# Side-chain requirements for a nanobody against a PemK/MazF family toxin

The target was a type II toxin-antitoxin system PemK/MazF family toxin from Bacillota, possibly a single domain of it: MKYDVYGIYLINFKNNTGGELSGNHYAVVLTNIRKECKTFLVAPITSKKPGKKYRNGITINCLKYQQNPTNDKAFIMVDKIREVSKFRVYGDKQYDLDSDDIAKLKESMAKVLNLQ

The starting binder was a 121-residue nanobody (VHH): EVQLVESGGGTVQPGGSLRLSCEVSGTIGKNYLMGWDRQAPGKQRELVATIYSNGSTDYADSVKGRFAISRDKDKNTVYLEMNNLKPEDTAVYYCDVDWGNPNSFDPDHSWGQGTQVTVSS

A model of the two together, with the target as the first chain:
Amino acid sequence: MKYDVYGIYLINFKNNTGGELSGNHYAVVLTNIRKECKTFLVAPITSKKPGKKYRNGITINCLKYQQNPTNDKAFIMVDKIREVSKFRVYGDKQYDLDSDDIAKLKESMAKVLNLQ
Amino acid sequence: EVQLVESGGGTVQPGGSLRLSCEVSGTIGKNYLMGWDRQAPGKQRELVATIYSNGSTDYADSVKGRFAISRDKDKNTVYLEMNNLKPEDTAVYYCDVDWGNPNSFDPDHSWGQGTQVTVSS
Repeated sequence: MKYDVYGIYLINFKNNTGGELSGNHYAVVLTNIRKECKTFLVAPITSKKPGKKYRNGITINCLKYQQNPTNDKAFIMVDKIREVSKFRVYGDKQYDLDSDDIAKLKESMAKVLNLQ
Repeated sequence: EVQLVESGGGTVQPGGSLRLSCEVSGTIGKNYLMGWDRQAPGKQRELVATIYSNGSTDYADSVKGRFAISRDKDKNTVYLEMNNLKPEDTAVYYCDVDWGNPNSFDPDHSWGQGTQVTVSS
């Protein structure tokens, strides 16, 4: 199945560390270079908690994507971009980033990668 | 709220078979994975089998060819068929579900309380 760049999917980040059985996160797909490639790059997403500092990424408004969000804001962790196997994606696309959040994400990626 | 109730555990002799069931109550949507973990005394909890919402399955190497995970969508129930059981399969078996909460960017996770499987002569 083809994955949409800037689509948000659930990803099973399996972990070889003992005692940890969950590693599932929403993540935004950043690349889908070729169909035959078995991996792609993703940026993980987390809900923002009050009092926590979040850096090297972008904040998104949860009401743009969710009807009754449990948190007002979420954070796309640009400094945690990682390669994952496409087999770790489970289910269908949950959301599409809107154009404003895509623009913010592109700017953040350029900054984190020292392209500016 | 999502609740999981396991059943089907028990004691069998080596080479025997058991079928575990996990009934899931509540709404998990369409983007999820369900599975079985196990924990033997003195050992770390390990993944046994996973079934995805699209029907794909994955197994630990130690149980491949002997265990089969399946789902009855009408009953919202997940099964683990365990064949050719060995003493090393003795453990508490836990059903779990991980799903995309449509109102959170943190996925939800729930476990059952576990069911004991004992394989001994």

Residues are numbered sequentially along each chain, not by an antibody scheme. In the starting complex, the binder's CDR3 lay across target strand residues L10, N24, Y26 and S47 and reached the loop holding N68 and T70. Binder F105 occupied a largely hydrophobic pocket that included target Y26, I45, I60, C62, Y65, A74 and Y95, while CDR1 and CDR2 met the surface around target Y90.

All structures and all effects of substitutions were predicted computationally, not measured. Each variant was made from, and compared with, the incumbent, meaning the best design up to that point. Substitutions always refer to the binder.

## D98S

In CDR3, D98 lay against target N24 and hydrogen-bonded to it. Serine gave a predicted gain and entered the incumbent. It kept both interactions and added a hydrogen bond to target Y90. A smaller, uncharged side chain probably fitted this spot more easily.

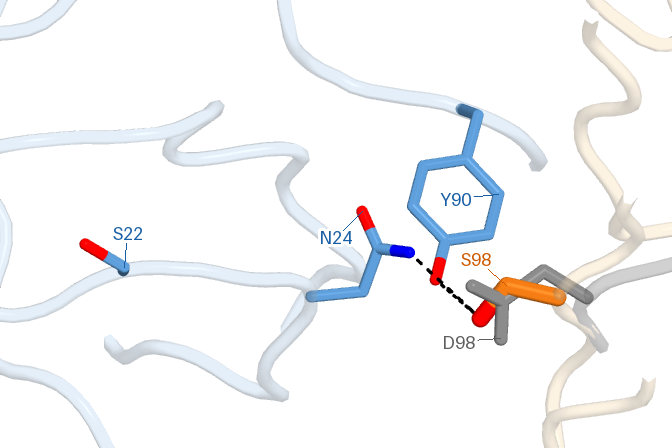
D98S beside target S22, N24 and Y90, with the old side chain in gray, the new one in orange and target residues in blue. Throughout, dashed lines are the polar contacts of just the one model drawn; the text goes by what most predictions agree on, which may be fewer bonds.

## F105W

F105 filled the hydrophobic pocket, its backbone bonded to target S47. Enlarging it to tryptophan led to a predicted loss. The indole stayed in the pocket but exchanged target C62 for T46, and binder D106 lost part of its hold on target S47. The larger ring may have displaced the adjoining loop.

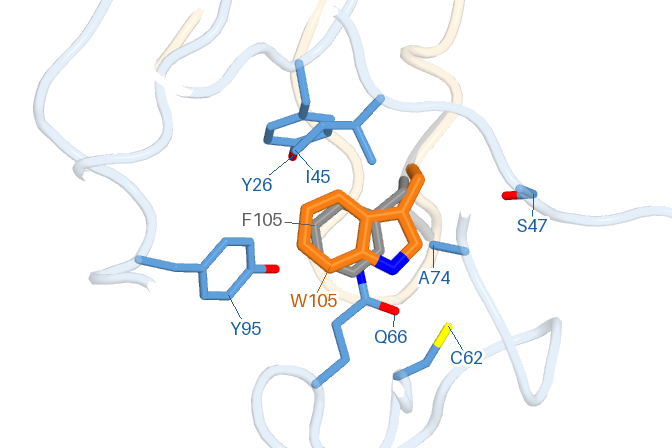
F105W among target Y26, I45, S47, C62, Q66, A74 and Y95.

## W99D

W99, in CDR3, only grazed target Y90. With aspartate there, a loss was predicted. The new residue made no lasting contact, and binder residues 104 to 106 lost hydrogen bonds to target Q66, S47 and T46. The tryptophan may therefore have supported the loop's conformation.

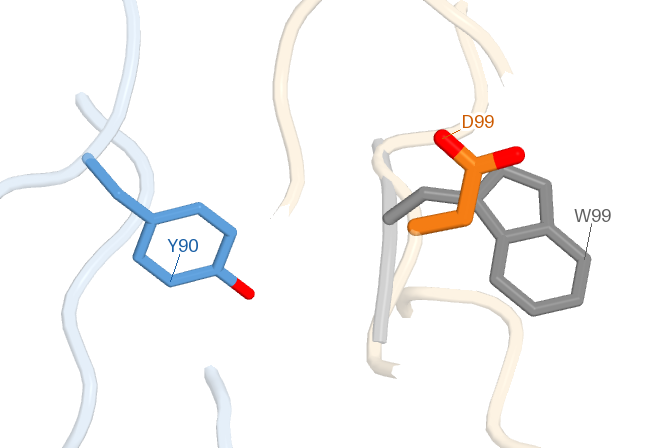
W99D near target Y90.

## N103Y

N103, in CDR3, rested on target N68, bonded to its backbone and used its own backbone to bind target T70. Tyrosine left the prediction essentially unchanged and was not retained. The bond to N68 disappeared, but the packing and the T70 bonds survived, suggesting that the main chain supplied much of the attachment.

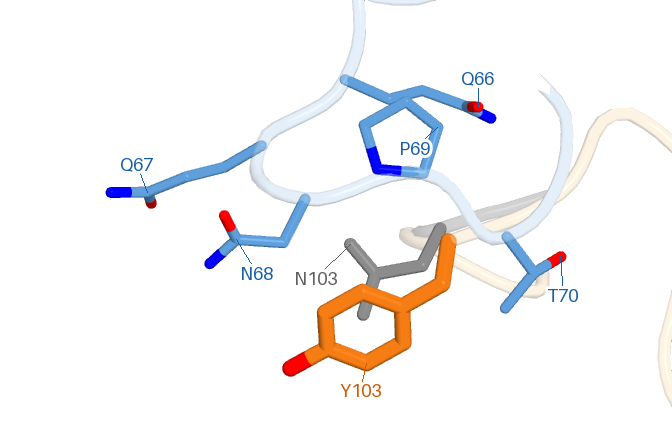
N103Y alongside target Q66 to T70.

## S104T

The backbone of CDR3 residue S104 bonded to target Q66. Adding a methyl group, as threonine, produced a predicted loss. T104 bonded to target S47 instead, while binder F105 lost its backbone bond to S47 and binder D106 its packing there. Branching next to the backbone perhaps disturbed this stretch.

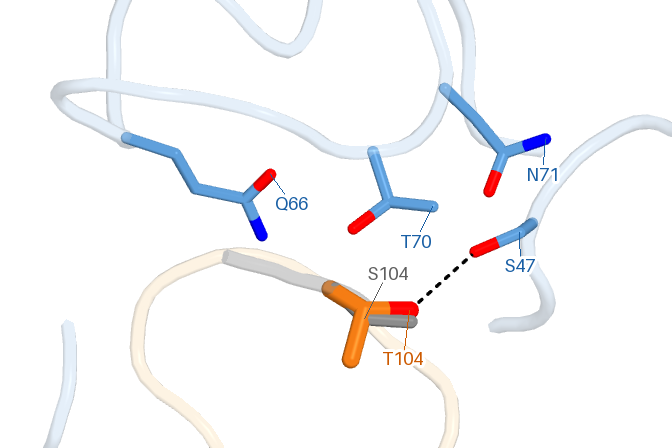
S104T with target S47, Q66, T70 and N71.

## L33F, N101Y and N103S

L33, in CDR1, contacted target N12 and Y90. In CDR3, N101 bonded through its backbone to target Y26, and N103 held target N68 and T70. Replacing all three caused a large predicted loss. The binder could no longer be placed reliably, so no single substitution could be blamed.

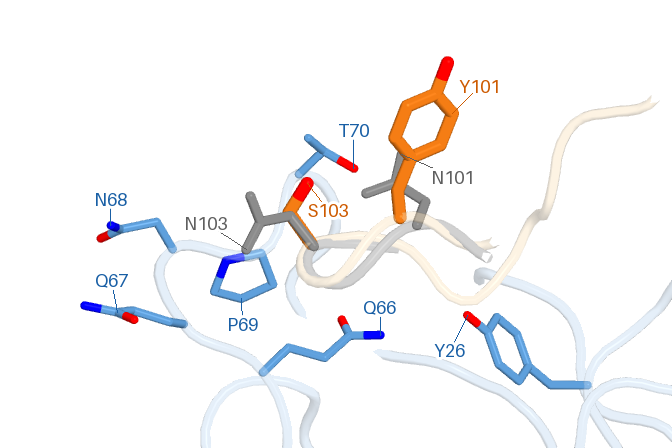
N101Y and N103S near target Y26 and Q66 to T70.

## S98G

S98 lay against target N24 and bonded to both N24 and Y90. Glycine made no appreciable difference to the prediction, and serine was kept. G98 only skimmed those residues, so the earlier gain probably owed more to removing aspartate than to serine's hydrogen bonds.

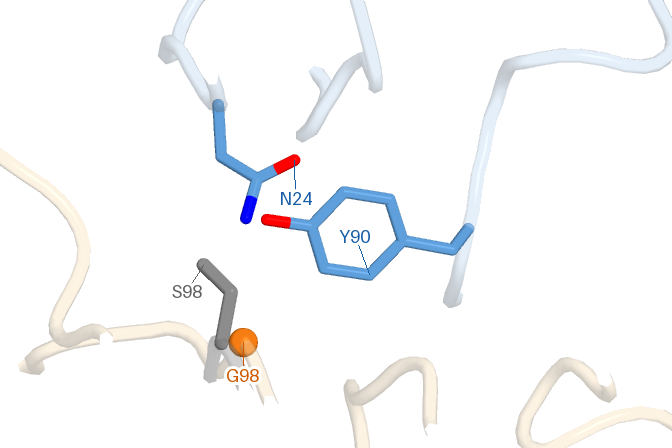
S98G beside target N24 and Y90.

## F105K

Lysine was substituted for F105, whose ring contacted pocket residues including target I8, Y26, I45 and Y95. A large predicted loss followed, with no dependable binding arrangement. Burying a charge among nonpolar side chains is costly, and losing the ring probably compounded the penalty.

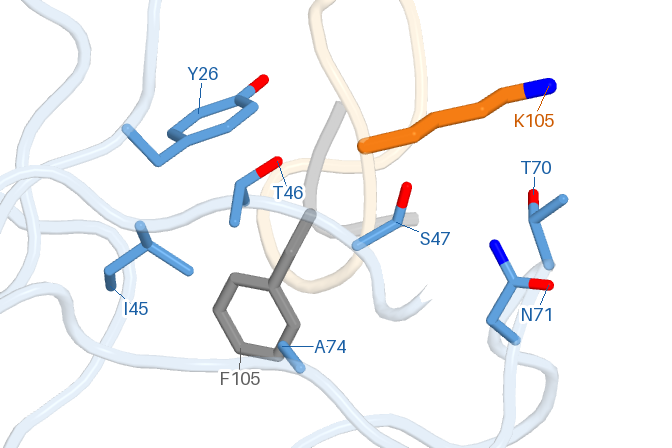
F105K with target Y26, I45, T46, S47, T70, N71 and A74.

## N103R

Arginine replaced N103, the residue bonded to target N68 and T70. This brought a predicted gain and was carried forward. R103 preserved the hydrogen bonds and also packed against T70, although binder D106 lost its salt bridge to target K49. Arginine's length probably let it cover more of the target loop while still bonding to the N68 backbone, which tyrosine had not done.

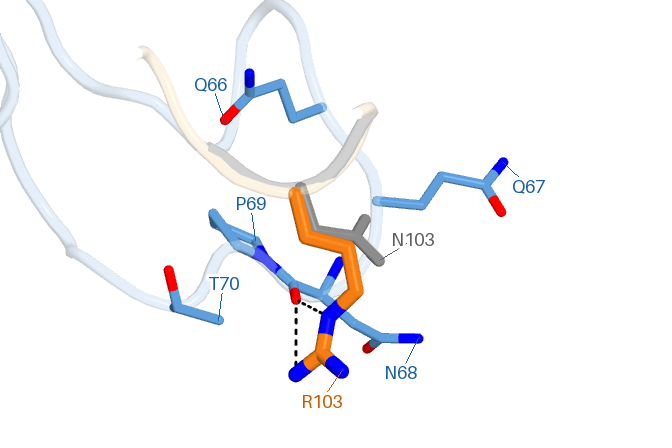
N103R alongside target Q66 to T70.

## G100W

G100, in CDR3, made only glancing contact with target L10 and Y26. The predicted loss on introducing tryptophan was large. W100 packed against L10, and binder D96 gained a salt bridge to target K14, so the contacts did not explain the result. The loop may have needed glycine's small size or backbone freedom.

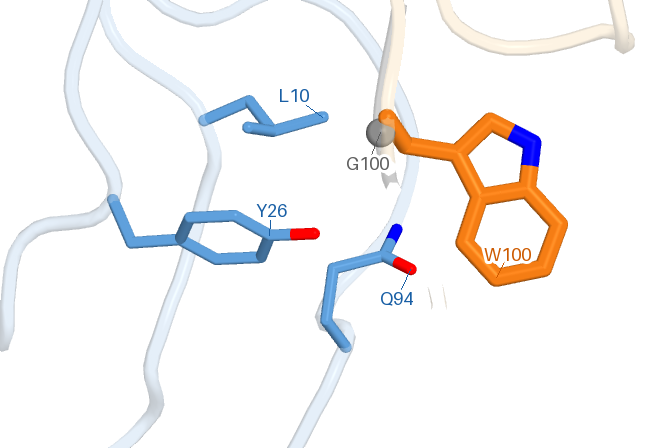
G100W near target L10, Y26 and Q94.

## S56R

S56, in CDR2, had no persistent contact with the target. Arginine yielded a predicted gain and joined the incumbent. It lay against target F87 and bonded to its backbone, probably extending the interface where serine could not reach. Elsewhere, binder D106 recovered its salt bridge to target K49, and binder L47 left target K14.

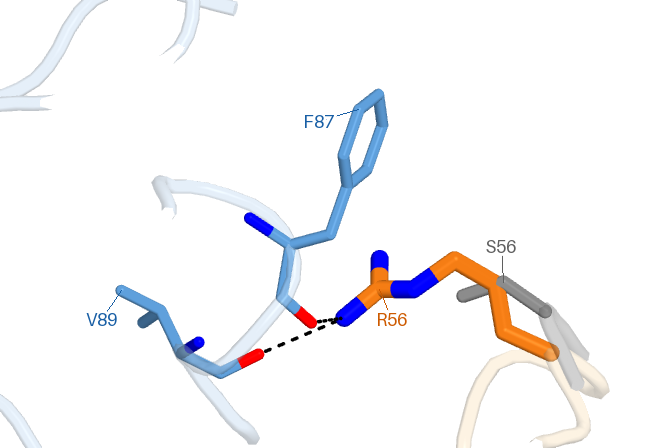
S56R beside target F87 and V89.

## L33H, D58E and H109E

L33 contacted target N12 and Y90, whereas D58 in CDR2 and H109 in CDR3 had no steady partners. Together the substitutions gave a predicted gain, and all were kept. H33 preserved the packing and added a hydrogen bond to target N24. E58 formed a salt bridge with target R88, and E109 with target K14. Better polar and charge complementarity was a plausible cause, but the individual contributions were not separated.

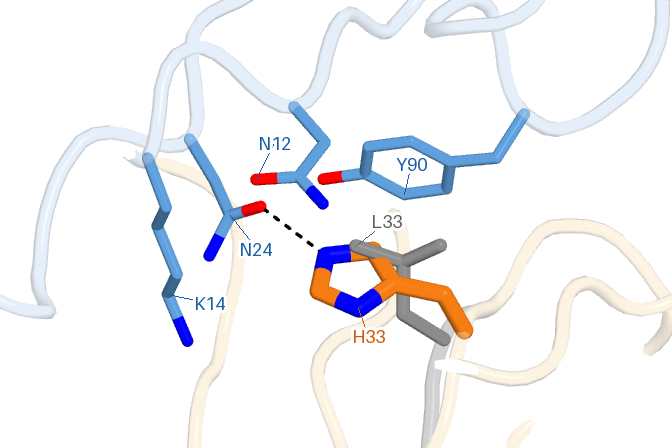
L33H among target N12, K14, N24 and Y90.

## Y52L

By this stage Y52, in CDR2, bonded to target N12 and packed against N12, R88 and Y90. Leucine incurred a large predicted loss. It merely brushed target F87, V89 and Y90, and binder R56 lost its bond to the F87 backbone. Leucine apparently could not replace the reach and polarity of the phenol ring.

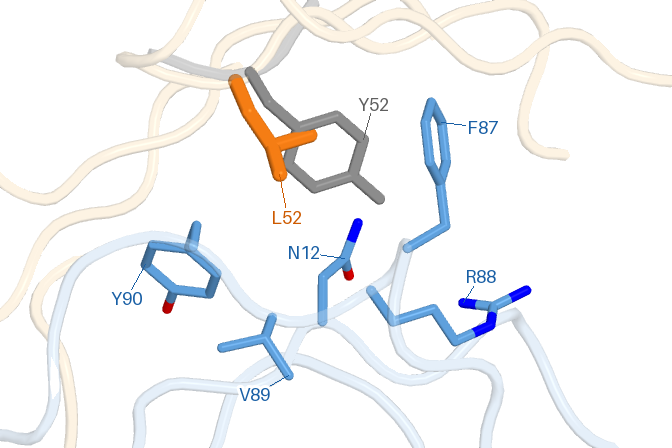
Y52L with target N12 and F87 to Y90.

## Y32V, Y52L and F105S

This variant replaced Y32 in CDR1, which lightly touched target Y90, together with Y52, which spanned target N12, R88 and Y90, and F105 in the pocket. The outcome was a large predicted loss. V32 had no stable contact, L52 reached only Y90, and S105 touched only target S47. Vacating the pocket was probably harmful, but Y52L alone had already caused a large loss.

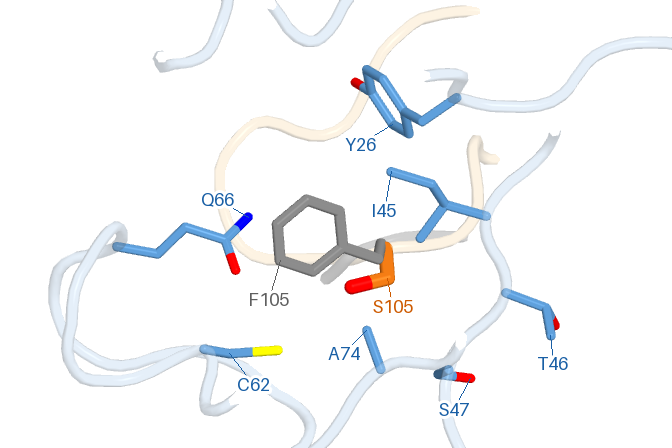
F105S among target Y26, I45, T46, S47, C62, Q66 and A74.

## S98R

S98, now bonded only to target N24, was changed to arginine. A predicted loss resulted. R98 touched N24 without bonding to it, binder Y52 came away from target R88, and binder E109 lost its salt bridge to target K14. Crowding, or repulsion from K14, could account for this, consistent with a preference for small, neutral residues here.

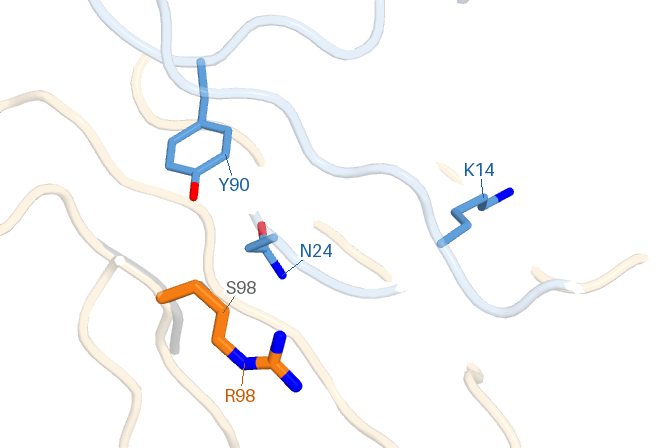
S98R near target K14, N24 and Y90.

## N101V

N101 engaged target Y26 through its backbone. Valine was predicted to cause a large loss. That bond persisted, but binder K30 lost its salt bridge to target D92, and binder F105 its backbone bond to target S47. The effect seemed indirect: asparagine tolerates turn conformations that branched valine disfavors.

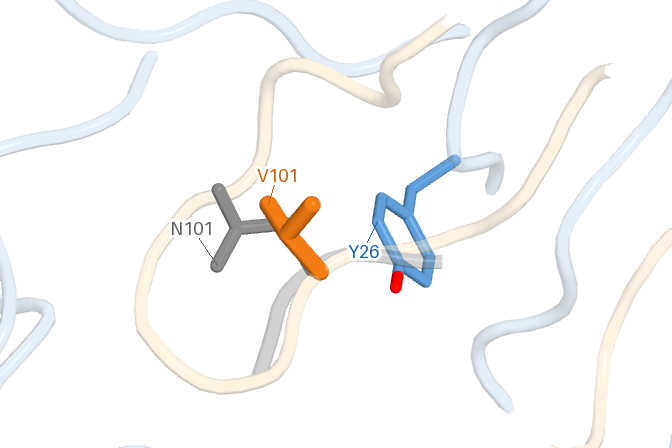
N101V beside target Y26.

## Y52P

Proline was placed at Y52, which contacted target N12, R88 and Y90. The predicted loss was large. P52 retained only Y90, and binder K30, R56 and E58 lost polar links to target D92, F87 and R88, respectively. As with leucine, the missing phenol ring probably mattered, and proline may also have distorted CDR2.

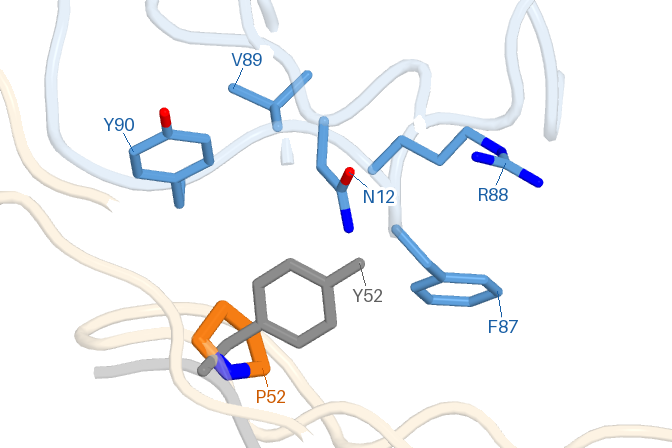
Y52P with target N12 and F87 to Y90.

## D106Q

D106, in CDR3, bonded to target T46 and S47 and formed a salt bridge with target K49. With glutamine the prediction stayed about level, and the incumbent stood. Q106 made only faint contacts, and binder R56 and F105 also lost hydrogen bonds. The contacts did not explain this tolerance, though aspartate's bonds may have done little more than repay its desolvation.

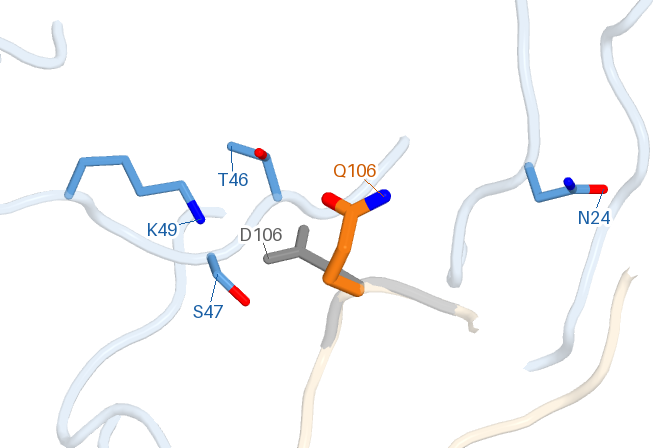
D106Q near target N24, T46, S47 and K49.

## R56K, D96G and F105L

R56 lay against target F87 and bonded to the F87 and V89 backbone, D96 in CDR3 paired with target K14, and F105 filled the pocket. The combined substitutions gave a predicted loss. K56 kept only its packing, G96 had no steady contact, and binder E109 also lost K14. L105 remained in the pocket but no longer reached target I8, I60 or Y65. Any of these changes could have contributed.

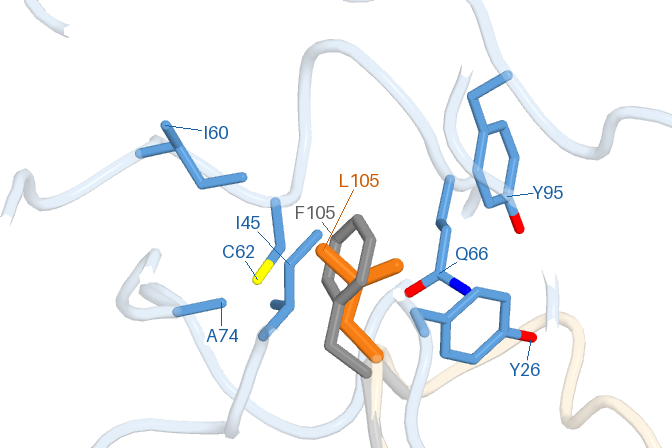
F105L among target Y26, I45, I60, C62, Q66, A74 and Y95.

## The resulting design

The best design carried L33H, S56R, D58E, D98S, N103R and H109E. It showed a large predicted gain over the starting nanobody, and its interface was modelled with confidence.

Its sequence was: EVQLVESGGGTVQPGGSLRLSCEVSGTIGKNYHMGWDRQAPGKQRELVATIYSNGRTEYADSVKGRFAISRDKDKNTVYLEMNNLKPEDTAVYYCDVSWGNPRSFDPDESWGQGTQVTVSS

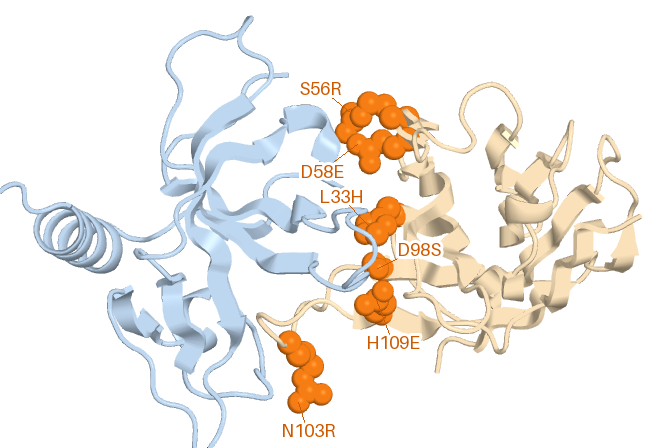
The whole final complex, with the target in pale blue, the binder in pale orange and side chains that differ from the start as orange spheres.

## What the target wants from a binder

The predictions favored two aromatic anchors. Phenylalanine at binder position 105 suited the pocket around target Y26, I45 and Y95, where both a larger ring and a charge were unfavorable. Tyrosine at 52 spanned target N12, R88 and Y90, and neither leucine nor proline could replace it.

Within CDR3, the predictions favored a small, neutral residue at 98 and retention of W99, G100, N101 and S104. These made little side-chain contact with the target but probably shaped the loop, so bulk at 100, branching at 101 or 104, and aspartate at 99 are best avoided. Position 106 tolerated the loss of its charge.

Around this core, the predictions favored arginine at 103 and 56, where long hydrogen-bond donors reached the target backbone at N68 and F87. Histidine at 33 and glutamates at 58 and 109, facing target N24, R88 and K14, respectively, were favored as a group.